Scientist: The target is a pentapeptide repeat-containing protein from Azospirillum: MSESFRSPDGHQAAPAERRRPSDEALDAVLAAHRLWLESVGREGRQADLRHADLSGRSLWRANLRRARFDGCDLRGADLDHADASGANFDGACLEWASLWNARLGKARLCQADLRNANLDHADLSGANLSEADCTEASLWGARLHGADLRTATGLIGDQLANALGDPDTRLPDRREA

The starting design is a 63-residue minibinder: MTEEEEHEYLVMMYKDIGIGDADLSNADEMSIEELKEKILEEALKKLPERKIRYLHAIRKILR

What does the site look like?

Colleague: It is mostly loops, where target tryptophans W60, W96, W100 and W140 lie among polar residues such as D80, H81, N116 and D120. The structures here are modeled, so every effect on binding is a prediction, not a measurement.

Scientist: Take L55→P, in the binder's third helix.

Colleague: The starting design, our initial reference, has no reliable placement on the target, so L55's contacts are unknown. The variant comes out behind in the prediction. It is also unplaced, and proline probably disrupts the helix.

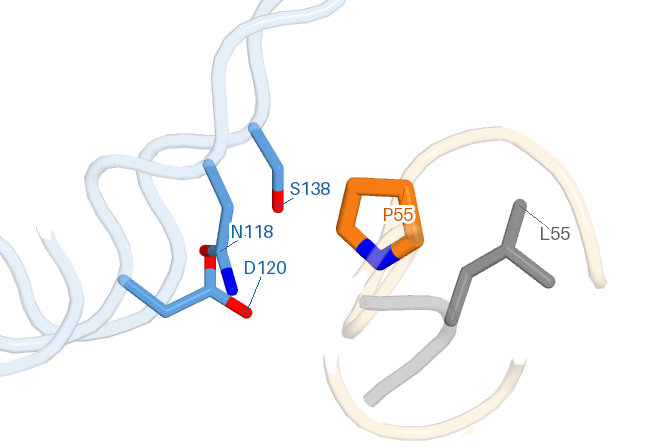
L55→P near target N118, D120 and S138, with the old binder laid onto the new pose; the old side chain is gray, the new orange and target residues blue. Here and below, any dashes link polar atoms that lie close in one sampled model; the text follows the consensus of the predictions, so the two can differ.

Scientist: What about Y9→I in the first helix, with H56→V in the third?

Colleague: Neither original residue has known contacts yet. The prediction puts this pair behind, and without a dependable pose, contacts cannot explain why.

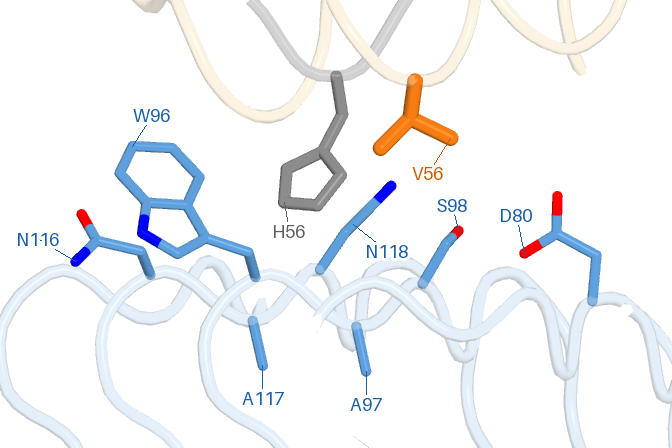
H56→V near target W96, S98, N116 and N118.

Scientist: And M12→E in the first helix, with L55→M?

Colleague: Again the old contacts are unknown. This variant comes out ahead and becomes the reference. The binder now has a defined position: E12 hydrogen-bonds to target H81 and N101 and rests against W100, while M55 lies against target W96. Those hydrogen bonds may help anchor it, but either substitution could be responsible.

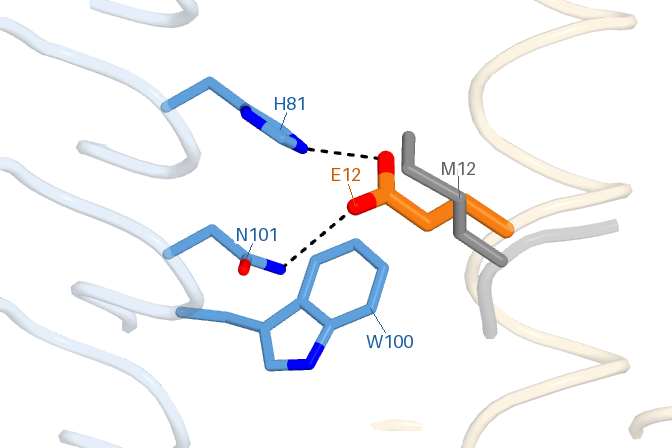
M12→E beside target H81, W100 and N101.

Scientist: Suppose the first helix takes E5→A and E12→K.

Colleague: E5 touches target W60 and forms a salt bridge with R61; E12 has the contacts just described. The result falls behind in the prediction. Both positions still touch their tryptophans, but the salt bridge and hydrogen bonds disappear, and either loss could matter.

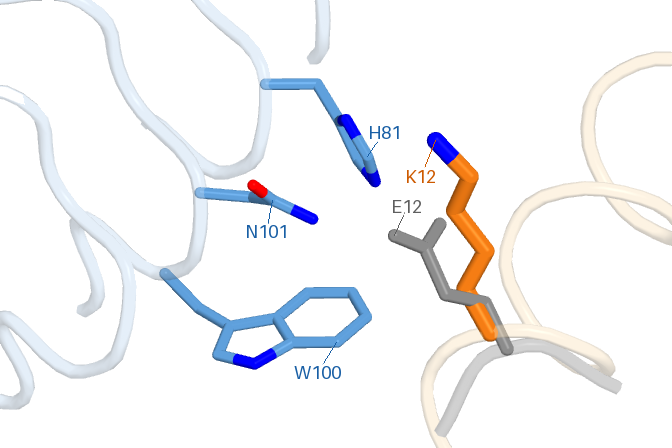
E12→K beside target H81, W100 and N101.

Scientist: How does Y9→M with E12→T fare?

Colleague: Y9 hydrogen-bonds to target D80 and, like binder E12, leans on target W100. This variant comes out far behind, with no reliable pose. Methionine lacks the hydroxyl and threonine lacks glutamate's reach, so two anchors may be lost together.

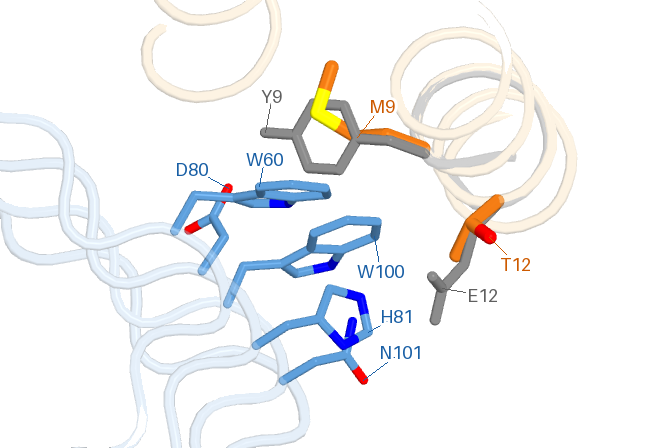
Y9→M and E12→T, laid onto the earlier pose, near target D80, H81, W100 and N101.

Scientist: What about E5→W alone?

Colleague: That replaces the glutamate contacting target W60 and R61, and it comes out behind. Tryptophan touches both, but cannot form a salt bridge, which suggests the charge is useful.

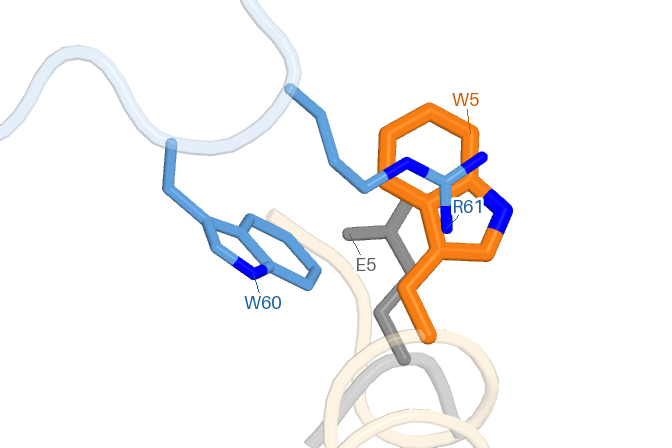
E5→W beside target W60 and R61.

Scientist: And R53→H with H56→K, in the third helix?

Colleague: R53 forms a salt bridge with target D120 and lies against W140. H56 nestles among target W96, S98, A117 and N118, hydrogen-bonding to the backbone of N116 and N118. The prediction places the variant far behind. Its pose is uncertain; losing arginine's charge or histidine's fit could each contribute.

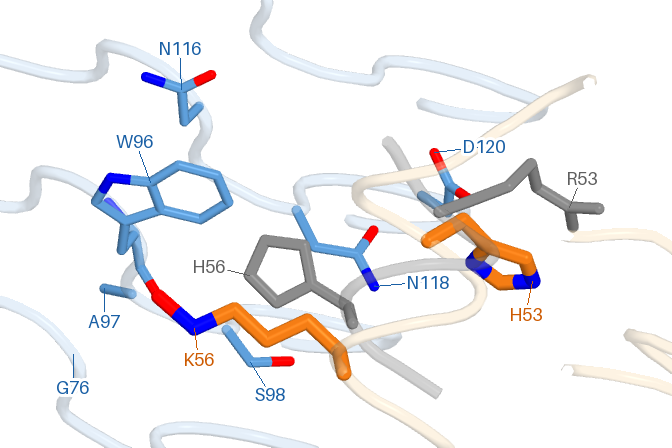
R53→H and H56→K near target W96, N116, N118 and D120.

Scientist: What happens with Y9→E and H56→F?

Colleague: These replace the hydrogen-bond partners of target D80 and the N116 and N118 backbone. The pair lands behind, without a trustworthy placement. Glutamate may repel D80, and phenylalanine's ring cannot make histidine's hydrogen bonds.

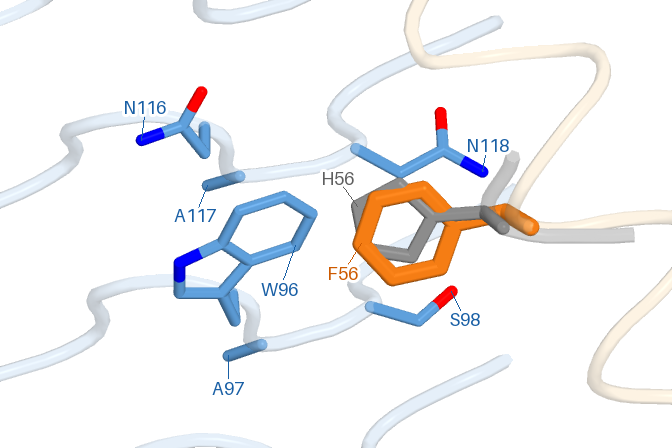
H56→F near target W96, S98, N116 and N118.

Scientist: Consider I52→Q, in the third helix.

Colleague: I52 sits against target W96, N116 and S138. Glutamine comes out far behind in the prediction, and the binder loses its defined position. A longer, more flexible side chain may fit this spot poorly.

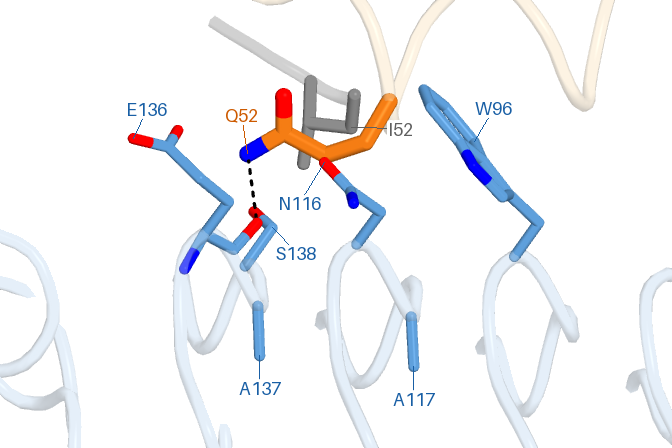
I52→Q near target W96, N116, E136 and S138.

Scientist: And Y9→E with L47→I, in the first and second helices?

Colleague: Y9 contacts target D80 and W100, while L47 has no lasting partner on the target. The variant comes out behind. E9 hydrogen-bonds to target W60 and still touches W100, but sits near the negative D80. I47 makes no consistent contact, and binder D16 stops resting on W100. Repulsion is a plausible cause, though not isolated here.

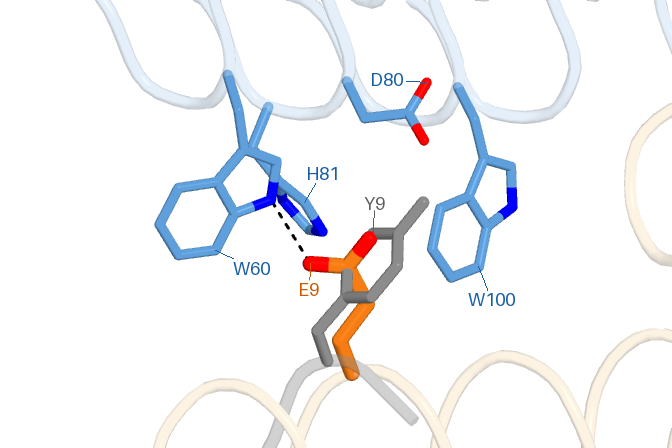
Y9→E near target W60, D80 and W100.

Scientist: What does D16→Q do in the first helix?

Colleague: D16 hydrogen-bonds to target W100 and H121, close to the similarly charged D120. The prediction leaves glutamine far behind, with no settled pose. Aspartate's hydrogen-bond geometry seems to matter more than relieving that repulsion.

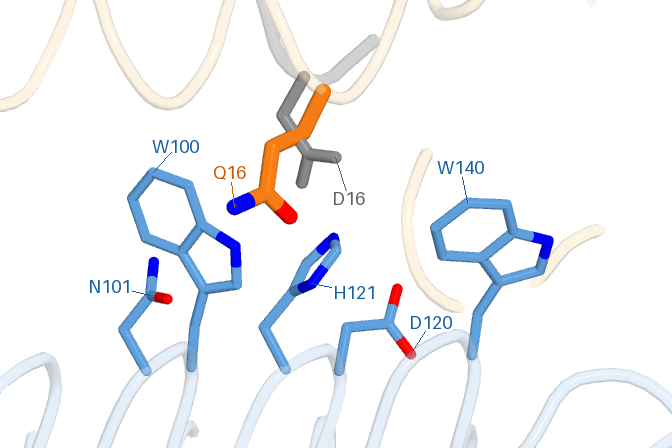
D16→Q near target W100, D120 and H121.

Scientist: And R63→K, at the binder's tail?

Colleague: R63 only grazes target G56 and G76. The variant comes out about level, so the reference stays. Lysine finds no regular partner, suggesting this position contributes little.

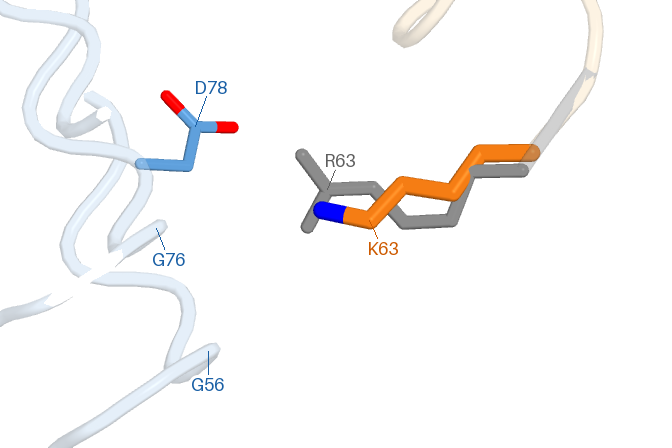
R63→K near target G56, G76 and D78.

Scientist: How about R50→F in a loop, with R59→K in the third helix?

Colleague: R50 has no persistent contact, and R59 lies against target W96. This pair comes out ahead in the prediction, and both are carried forward. F50 brushes target N162, and K59 keeps W96. Elsewhere, binder D16 settles against target H121, and binder K60 trades a salt bridge with target D78 for a hydrogen bond to S98. These scattered changes don't single out a cause.

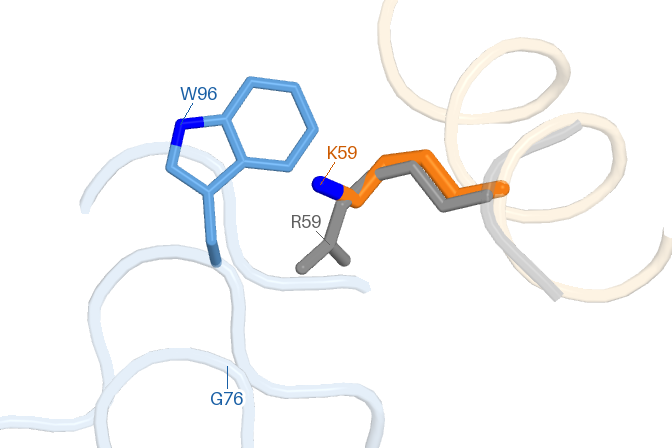
R59→K near target G76 and W96.

Scientist: What about I52→T?

Colleague: In this reference, I52 touches target W96, N116, E136 and S138. Threonine comes out far ahead, giving a new reference. It stays against N116 and S138 and hydrogen-bonds to the E136 backbone. Given glutamine's result, polarity alone seems insufficient; threonine probably suits the spot by adding a hydroxyl on a short side chain branched like isoleucine.

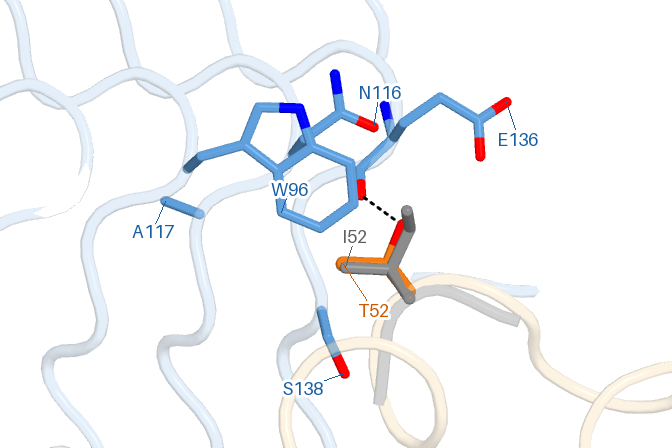
I52→T beside target N116, E136 and S138.

Scientist: And D16→W?

Colleague: D16 touches and hydrogen-bonds to both target W100 and H121. Tryptophan ends up behind in the prediction. It contacts target W100 and N118 and hydrogen-bonds to D120, but loses H121. Binder F50 also loses the contact it now has with target W140. The new contacts apparently don't compensate.

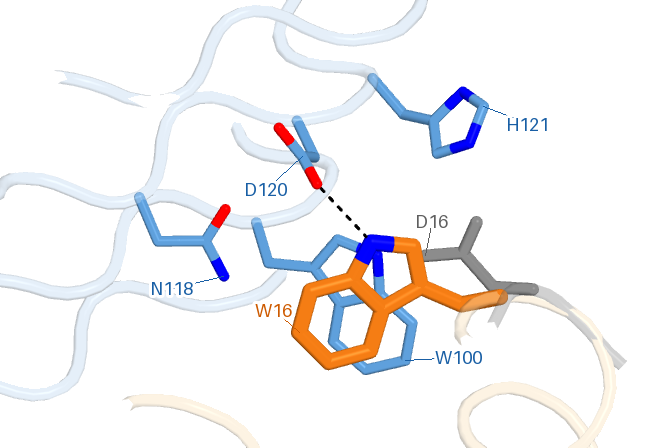
D16→W near target W100, N118, D120 and H121.

Scientist: How does D16→E compare with the reference?

Colleague: It replaces the same partner of target W100 and H121, and comes out far behind. Glutamate touches both and remains near D120, but hydrogen-bonds only to H121. The extra carbon may spoil the geometry at W100, though the contacts don't explain why it fares worse than tryptophan.

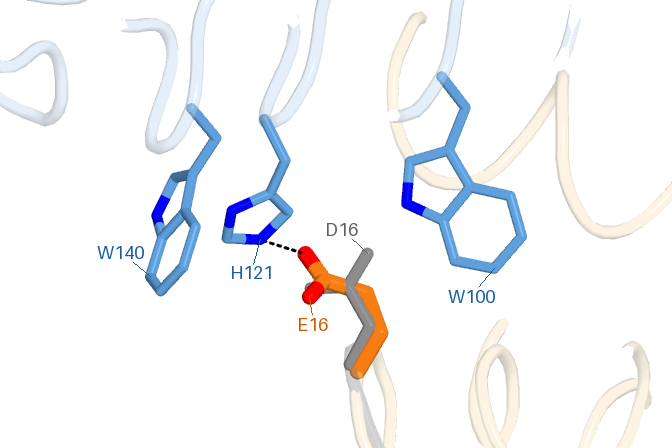
D16→E near target W100, H121 and W140.

Scientist: And T52→N with R53→M?

Colleague: T52 hydrogen-bonds to the target's E136 backbone, and R53 engages target D120 and W140. Together the substitutions come out far behind, with no dependable placement. Methionine cannot form the salt bridge and asparagine lacks threonine's shape; either might be to blame.

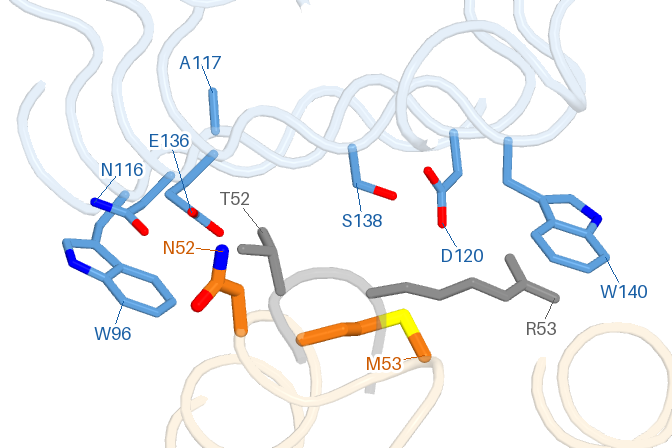
T52→N and R53→M, laid onto the earlier pose, near target D120, E136, S138 and W140.

Scientist: Which variant is best overall?

Colleague: The one carrying M12→E, R50→F, I52→T, L55→M and R59→K. It comes out far ahead of the start in the prediction, with a confidently modeled interface. Its sequence is: MTEEEEHEYLVEMYKDIGIGDADLSNADEMSIEELKEKILEEALKKLPEFKTRYMHAIKKILR

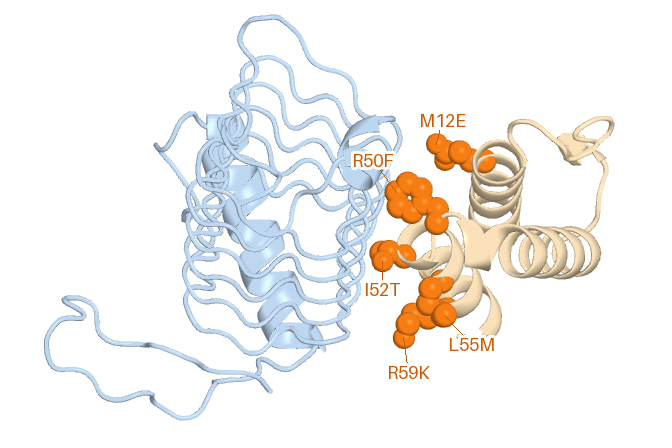
The final complex, with the target pale blue, the binder pale orange and side chains that differ from the start as orange spheres.

Scientist: So what does this target want from a binder?

Colleague: The predictions favor two helices that cover its tryptophans while placing polar groups precisely. On the binder's first helix, they favor glutamate at 5 near target W60 and R61, tyrosine at 9 for D80, glutamate at 12 for H81 and N101, and a short aspartate at 16 for W100 and H121.

On the third helix, they favor a small, branched, hydroxyl-bearing threonine at 52 for the target's E136 backbone, arginine at 53 for D120 and W140, and histidine at 56 for the N116 and N118 backbone. Binder M55 and K59 cover target W96, and binder F50 rests on target W140.

Support is clearest at binder positions 5, 16 and 52, where substitutions appear alone. The predictions disfavor proline within the third helix, longer side chains at 16, glutamine at 52 and, less certainly, a negative charge at 9. They also disfavor giving up the salt bridge at 5 for bulk alone.